The target was a (2Fe-2S) ferredoxin domain-containing protein from Cyanobacteriota, possibly just one domain of it.

Target sequence: MADFSTSPSLDRVTSPNEPRPQVFVCQHRSCANNGSAETLQAFQRENLEAFDVLGCGCLGQCSSGPTVRVTSDETWYCRVKAADVPHIVDRHLKGGEPVEEKLNSRIHRMVWGMGNG

Starting nanobody, numbered sequentially along the chain: QVQLQESGGGLVQTGGSLRLSCKASGRGYSIITMAWSRQAPGKQREFVASIGINIPLIYYSGSVKGRFTVSRDNAKETVYLQMNDLKPEDSAVYYCAALAFPEGYPEIEPNDYWGRGTQVTVSS

Folding the sequences together gives this model.
Amino acid sequence: MADFSTSPSLDRVTSPNEPRPQVFVCQHRSCANNGSAETLQAFQRENLEAFDVLGCGCLGQCSSGPTVRVTSDETWYCRVKAADVPHIVDRHLKGGEPVEEKLNSRIHRMVWGMGNG
Amino acid sequence: QVQLQESGGGLVQTGGSLRLSCKASGRGYSIITMAWSRQAPGKQREFVASIGINIPLIYYSGSVKGRFTVSRDNAKETVYLQMNDLKPEDSAVYYCAALAFPEGYPEIEPNDYWGRGTQVTVSS
């Protein structure tokens, strides 16, 4: 279970002077080759009231595409197929629990620099 | 930019304990993950432990699992590494690292930032 003791997520999504949380779906060429247009469309069909769903350019993670970034808690997903989207929406975006099996381990485990590419 | 300052290193006997701290500072950046690595003389730098900032995912290398604990205090912007049952092979410079991106730039790649390190020496 995620622990959000550093900041209240409700303040970030409900403040009138802060941008709405966003779901970015990478549309860069490598992600597009792995079906990211369908992934973006799947998020758009969910008609999320609390999130803006946007296509975006390269997020630097295209080898693990399609990449999805959720800005409310900075969750980065990899290899997100259109079929994964309803689960992510229900579990994470509505239920507050990131889907661990889709997390980008380079980002969330911090596999970096010293030959861990 | 993010600046990281490690502290808490020192000399300790085999079987002893130390707690390392890593204070993060900087404005306008969001940190996703913080981690500890170490490098002993003549060896490659190796992963020790990591902790997520908003998602509390914690990982350990096999060589330290069960002996080391990573934790964070968000109010102090500090990550800790509690090292118990220390062995001579744990002697190394311990580095703190963070993966972060500038706030307000939603399409920018996250970058890693590193501290200068703190020496841990475990005597037999």
């Amino acid at each position: 279970m995620a622990d959000f003791s550093t900041s209240p997520s409700l303040d970030r999504v409900t403040s009138p002077n802060e941008p709405r949380p966003q779901v970015f779906v990478c549309q860069h060429r490598s992600c597009a080759n792995n079906g990211s247009a369908e992934t973006l469309q799947a998020f758009q069909r969910e008609n999320l009231e609390a999130f803006d769903v946007l296509g975006c350019g390269c997020l630097g993670q295209c080898s693990s595409g399609p990449t999805v970034r959720v800005t409310s808690d900075e969750t980065w997903y990899c290899r997100v197929k259109a079929a994964d989207v309803p689960h992510i929406v229900d579990r994470h975006l509505k239920g507050g629990e990131p889907v661990e099996e889709k997390l980008n381990s380079r980002i969330h485990r911090m596999v970096w620099g010293m030959g861990n590419g | 930019q993010v600046q990281l300052q490690e502290s808490g290193g020192g000399l300790v006997q085999t079987g002893g304990s130390l707690r390392l701290s890593c204070k993060a500072s900087g404005r306008g950046y969001s940190i996703i993950t913080m981690a500890w690595s170490r490098q002993a003389p003549g060896k490659q730098r190796e992963f020790v432990a990591s902790i997520g900032i908003n998602i509390p995912l914690i990982y350990y290398s096999g060589s330290v699992k069960g002996r080391f604990t990573v934790s964070r205090d968000n109010a102090k912007e500090t990550v800790y590494l509690q090292m118990n049952d220390l062995k001579p092979e744990d002697s190394a410079v311990y580095y703190c690292a963070a993966l972060a991106f500038p706030e307000g730039y939603p399409e920018i790649e996250p970058n890693d930032y590193w501290g200068r390190g703190t020496q841990v020496t475990v005597s037999s």

No binding measurements entered this account; every structure and outcome was computed.

When p.Thr33Ser + p.Ala98Gly was introduced into the starting nanobody, the initial template, predicted binding weakened. The binder's Thr33, in CDR1, had hydrogen-bonded to the backbone of target Ile107 and rested against Met110, which Ala98 in CDR3 only grazed. The candidate could not be placed reliably. Each swap removed a methyl group, perhaps costing packing or rigidity, but their effects could not be separated.

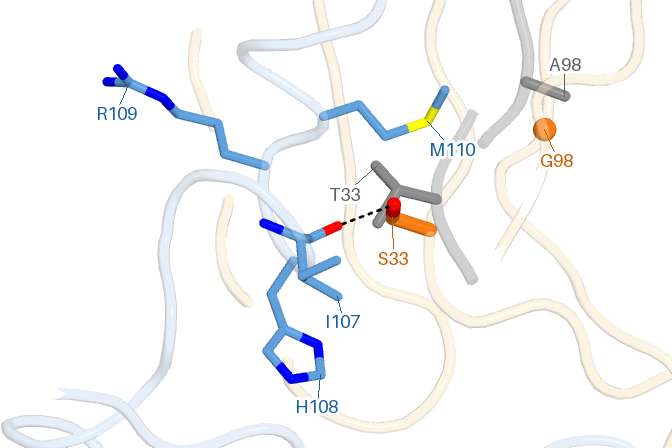
The p.Thr33Ser + p.Ala98Gly site beside target Ile107, His108, Arg109 and Met110, with old side chains gray, new ones orange and target residues blue. In every panel, a dashed line is a polar contact in that particular model; only those that persist from model to model count as bonds in the text.

The computation for p.Ile32Lys + p.Ala97Pro gave much weaker binding. Binder Ile32 had lain against target Trp76 and Ile107, while Ala97, at the base of CDR3, just brushed Met110. Again no dependable complex emerged. A charged lysine would suit that hydrophobic patch poorly, and proline could have distorted the strand leading into the loop, so either was a plausible culprit.

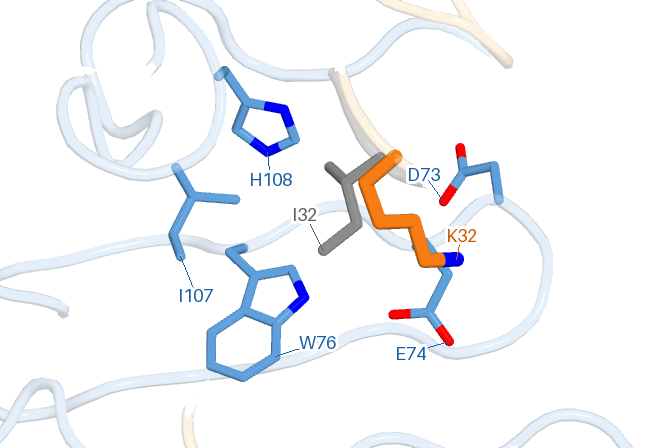
The p.Ile32Lys swap overlaid on the earlier design's pose, near target Glu74, Trp76 and Ile107.

The binder was altered by p.Ser30Lys, and its predicted grip tightened. Ser30, in CDR1, had made no lasting contact. The longer, positively charged lysine reached target Glu74, lying against it and forming a salt bridge, and the nanobody settled into a different position. Since this was a lone swap, the gain belonged to the lysine, most likely through that charge pairing. This candidate became the template.

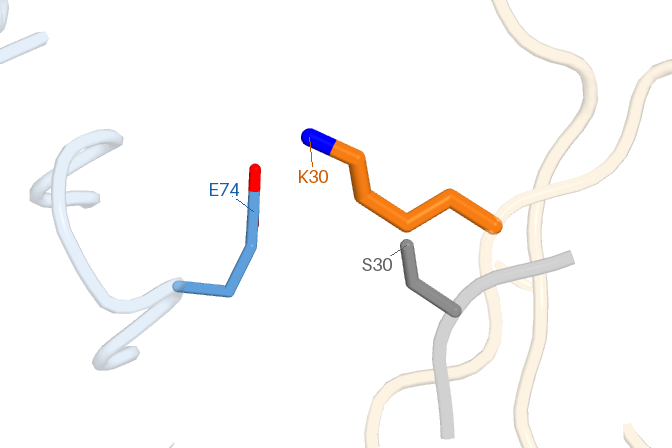
The p.Ser30Lys swap with target Glu74.

The model said p.Thr33Leu + p.Glu109Tyr greatly weakened the interface. In the template, binder Thr33 bonded to the target's Ile107 backbone and touched His108 and Met110, while Glu109 in CDR3 sat against target Gly60. The candidate found no convincing binding position. Leucine had no hydroxyl to offer the backbone, and tyrosine may have been too bulky beside the Gly60 loop.

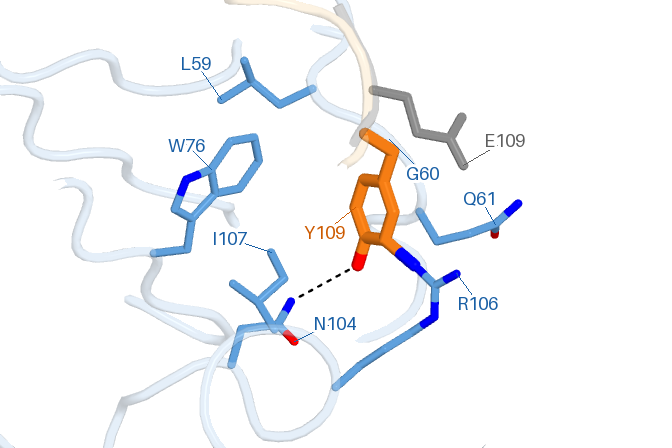
The p.Glu109Tyr swap near target Leu59, Gly60 and Gln61.

Mutant p.Ile55Val + p.Leu99Val showed enhanced predicted binding. In CDR2, Ile55 had touched target Asp73 and Thr75; valine kept Asp73 and exchanged Thr75 for Pro98. In CDR3, Val99 met target Ile107 and Met110, as leucine had. The binder repositioned, bringing its Pro56 onto target Pro98, its Ala97 onto Met110 and its Asp112 into a salt bridge with Arg106. Binder Pro106 and Glu107 gave up hydrogen bonds to target Arg69 and Gly57, respectively. The shorter hydrophobic side chains may have allowed a better seating, and both were carried into the template.

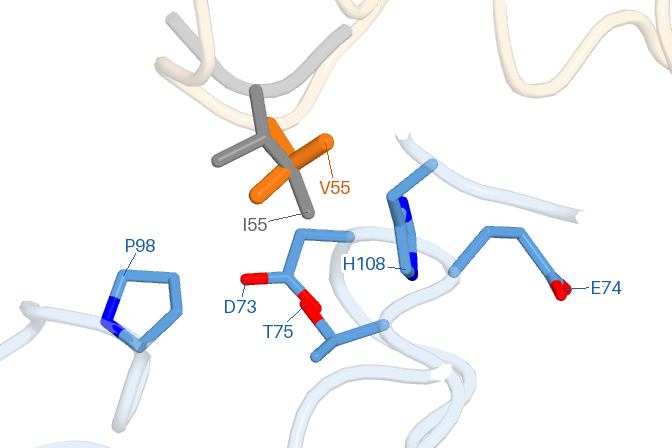
The p.Ile55Val swap among target Asp73, Thr75 and Pro98.

With p.Thr33Asn + p.Ser50Thr introduced, predicted binding fell sharply. Binder Thr33 had been holding the target's Ile107 backbone, and Ser50 in CDR2 had leaned on Arg109. No trustworthy complex was obtained. Serine, leucine and asparagine at position 33 had now all accompanied losses, suggesting that threonine's branched shape mattered along with its hydroxyl. Each had come with a second swap, however, so this remained an inference.

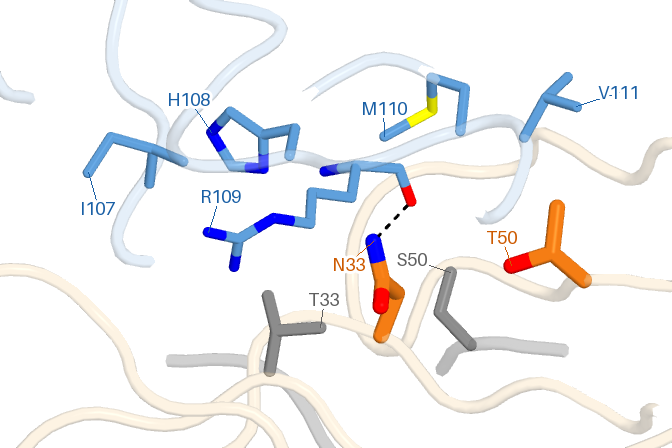
The p.Thr33Asn + p.Ser50Thr site along target residues Ile107 to Val111.

Computed binding for p.Ser50Asp + p.Pro110Leu was about unaltered. Binder Asp50 traded serine's contact with target Arg109 for a hydrogen bond to the Met110 backbone. In CDR3, Leu110 kept proline's contacts with target Trp76 and Ile107 and added Gln61, but lacked its backbone hydrogen bond to Arg106. Binder Ala97 and Asp112 also left target Met110, and Glu109 left Gly60. Gains and losses apparently cancelled, and the template stayed.

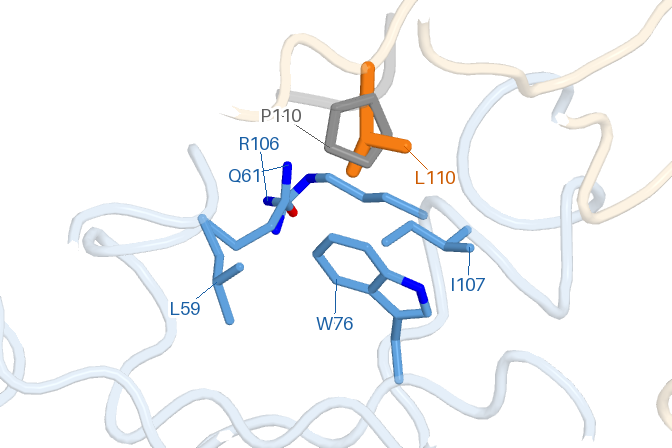
The p.Pro110Leu swap beside target Gln61, Trp76, Arg106 and Ile107.

Altering the binder by p.Phe101Thr loosened its predicted grip. The CDR3 phenylalanine had lain against target Glu74, whereas threonine only skimmed Glu74 and Arg69. Binder Ile32 came off target Trp76, and Ala97 and Asp112 came off Met110. New hydrogen bonds, from binder Thr33 to the target's His108 backbone and from the Pro106 backbone to Arg69, did not compensate. The large ring probably both covered target surface and supported neighbouring contacts.

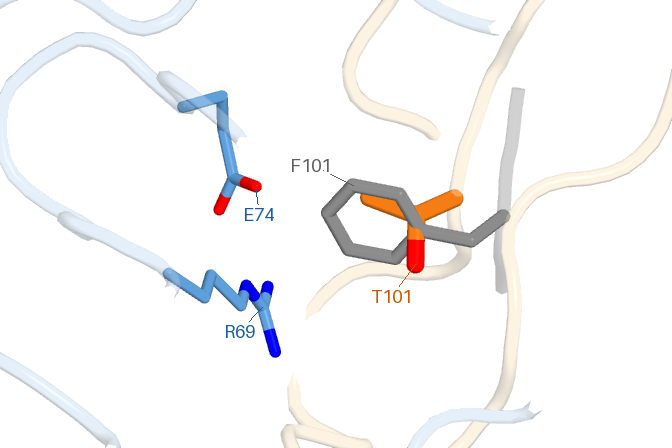
The p.Phe101Thr swap with target Arg69 and Glu74.

According to the model, p.Pro102Arg + p.Asp112Pro strengthened the interface. Position 102 in CDR3 made no persistent contact as either residue. Further along the loop, Pro112 surrendered aspartate's salt bridge with target Arg106 and its contact with Met110, and lay against the target's Trp112 instead. Binder Val99 also gained that tryptophan, while Ala97 lost Met110. Proline against an aromatic ring is a favourable arrangement and may have outweighed the exposed salt bridge, though an indirect effect of Arg102 could not be excluded. Both swaps joined the template.

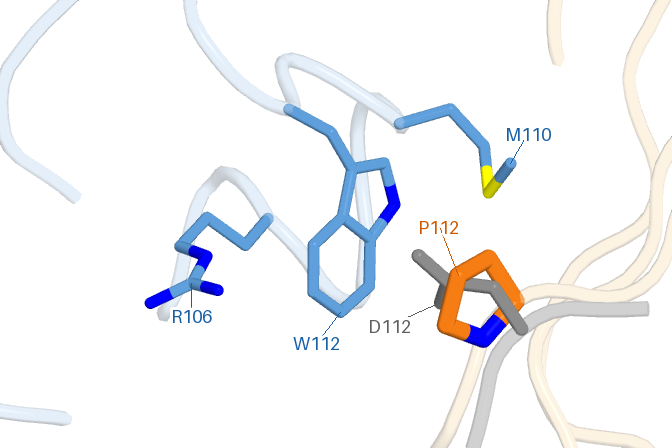
The p.Asp112Pro swap near target Arg106, Met110 and Trp112.

In mutant p.Tyr29Arg + p.Ala98Leu, predicted binding was greatly diminished. Neither tyrosine nor arginine at CDR1 position 29 engaged the target consistently. Binder Leu98 lost even alanine's faint contact with target Met110, and the binder moved. These contacts did not explain so large a loss; disturbed packing within the nanobody, beneath its loops, was one possibility.

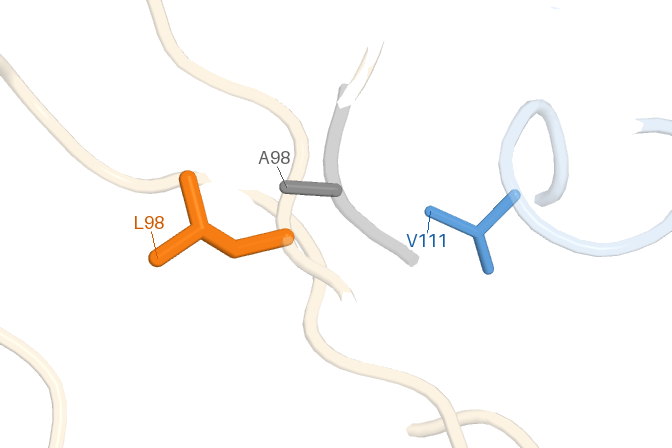
The p.Ala98Leu swap with target Val111.

When p.Arg27Leu + p.Ile32Ala entered the template, predicted binding weakened severely. Position 27 in CDR1 stayed clear of the target. Binder Ile32 had spanned target Glu74, Trp76 and Ile107, but alanine missed Trp76 and scarcely reached the others. The binder reoriented, with its Thr33 meeting target Met110 and its Phe47 meeting Met114. Together with the lysine candidate, this suggested that position 32 needed hydrophobic bulk, although neither swap was tested alone.

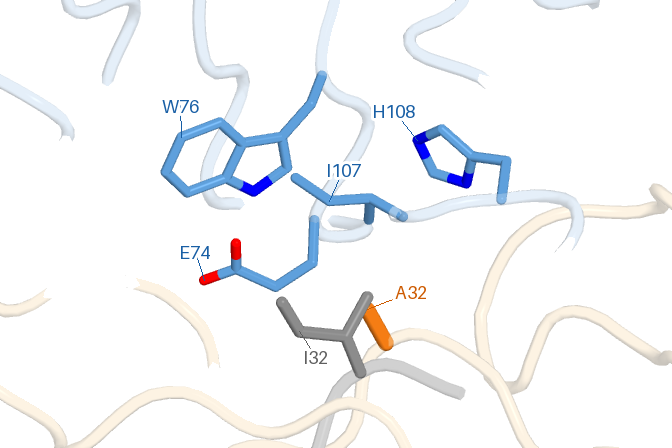
The p.Ile32Ala swap facing target Glu74, Trp76, Ile107 and His108.

The calculation for p.Arg27Gln + p.Val55Tyr gave essentially unchanged binding. Binder Gln27 remained out of contact, and Tyr55 met target Asp73 and Pro98 just as valine had. Binder Ile32 lost target Glu74, and Pro56 lost Pro98. Position 55 thus seemed to have room for a ring without profiting from it, and the template was retained.

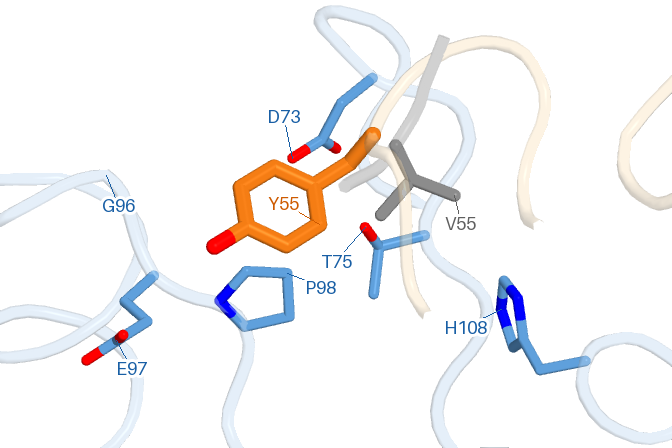
The p.Val55Tyr swap near target Asp73, Thr75 and Pro98.

The binder was next altered by p.Ile53Leu + p.Val99Tyr, and its predicted grip loosened greatly. In CDR2, Leu53 dropped isoleucine's contact with target Phe4. Binder Tyr99 kept target Ile107 and Met110 but exchanged Trp112 for Arg106. As the complex rearranged, binder Pro110 left target Trp76 and Ile107, and Pro56 left Pro98, although Thr33 gained Met110. Tyrosine may have wedged apart a site that had accommodated leucine and valine, with the loss of Phe4 possibly contributing.

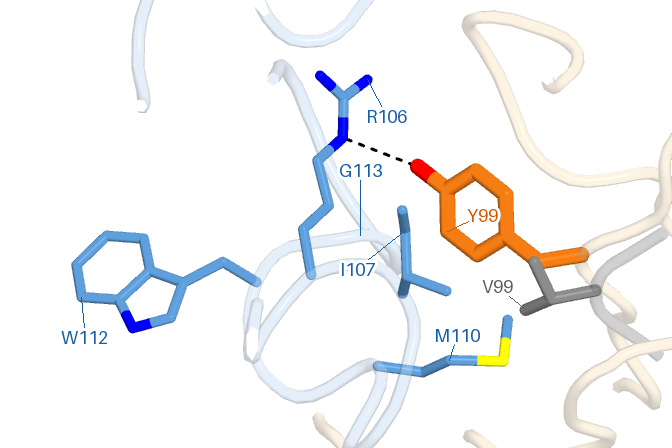
The p.Val99Tyr swap among target Arg106, Ile107, Met110 and Trp112.

The model said p.Arg27Lys + p.Gly28Ala left the interface intact. Neither CDR1 position held onto the target before or after, and the template stood. With both lysine and glutamine tolerated at position 27, the earlier loss with p.Arg27Leu + p.Ile32Ala looked more likely to have come from the alanine.

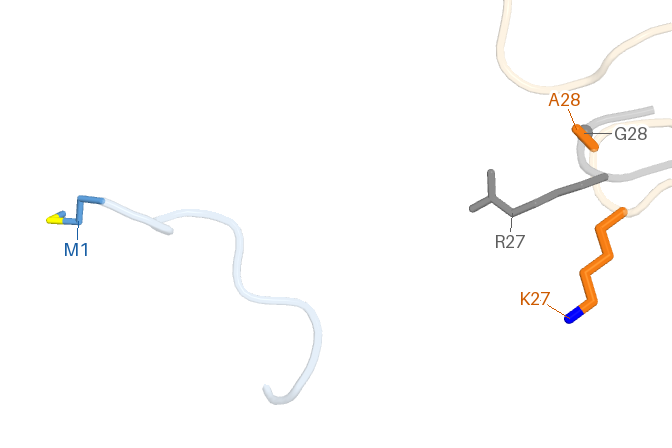
The p.Arg27Lys + p.Gly28Ala site with target Met1.

Mutant p.Ile31Tyr + p.Ile53Met roughly preserved predicted binding. Both binder isoleucines, in CDR1 and CDR2, had touched target Phe4, and neither replacement did. In a shifted arrangement, binder Pro106 and Glu107 reached target Leu59 and Thr33 reached Met110, while Ile32 lost Glu74, Val99 lost Trp112 and Pro110 lost Trp76. These isoleucine contacts therefore appeared dispensable, at least when others were gained, which cast more suspicion on Tyr99 in the earlier pair. The template was unchanged.

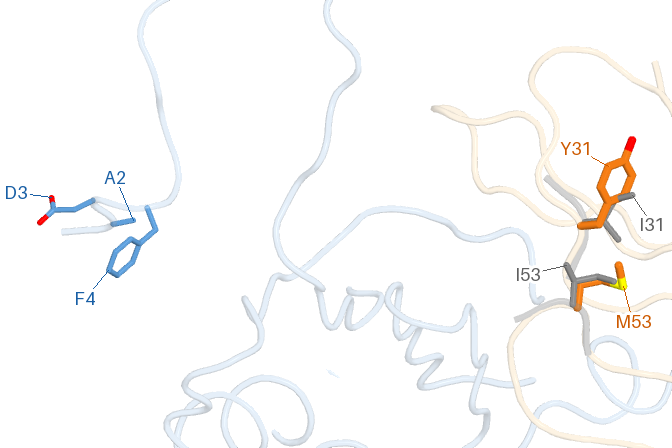
The p.Ile31Tyr + p.Ile53Met site beside target Ala2, Asp3 and Phe4.

When p.Ile53Val + p.Asn54Thr was introduced, predicted binding weakened. Binder Val53 no longer reached target Phe4, Thr54 kept asparagine's contact with Asp73, and the nanobody changed position. Losing Phe4 was an incomplete explanation, since the methionine candidate had tolerated that. Threonine may have strained the CDR2 turn, where asparagine is often favoured, but the contacts did not settle it.

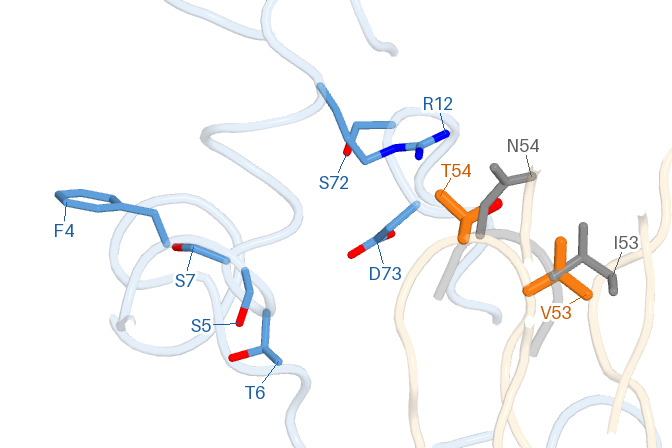
The p.Ile53Val + p.Asn54Thr site near target Phe4, Ser72 and Asp73.

The best design overall carried p.Ser30Lys + p.Ile55Val + p.Leu99Val + p.Pro102Arg + p.Asp112Pro. It was predicted to bind far better than the starting nanobody, with moderate confidence in the modelled interface.

Final sequence: QVQLQESGGGLVQTGGSLRLSCKASGRGYKIITMAWSRQAPGKQREFVASIGINVPLIYYSGSVKGRFTVSRDNAKETVYLQMNDLKPEDSAVYYCAAVAFREGYPEIEPNPYWGRGTQVTVSS

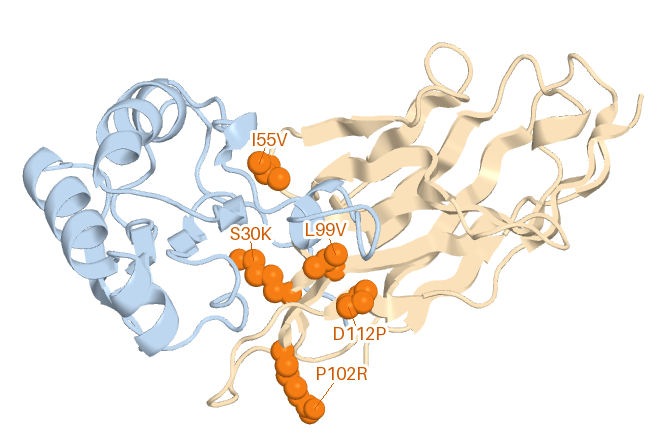
The whole final complex, with the target pale blue, the binder pale orange and side chains differing from the start as orange spheres.

The predictions favoured a binder that covered the target's Trp76, on a strand, together with helical Ile107 and the Met110 and Trp112 that followed it. That surface was served by a substantial hydrophobic side chain at binder position 32, a compact aliphatic one at 99, and proline or leucine at 110, with Pro112 against the target's Trp112. Threonine appeared best at 33, bonding to the Ile107 backbone. Around target Glu74, the lone swaps gave the clearest preferences: a positively charged lysine at 30 and the phenylalanine ring at 101. In CDR2, Val55, Pro56 and Leu57 covered target Pro98, with Asn54 beside Asp73 and a small polar residue at 50 near the target backbone. Binder positions 27 and 28, and the isoleucines touching target Phe4, seemed more forgiving.

The predictions argued against shrinking Phe101 and, less directly because the swaps came in pairs, against charging or truncating Ile32, replacing Thr33, changing the size of Ala98 or putting a bulky ring at 99.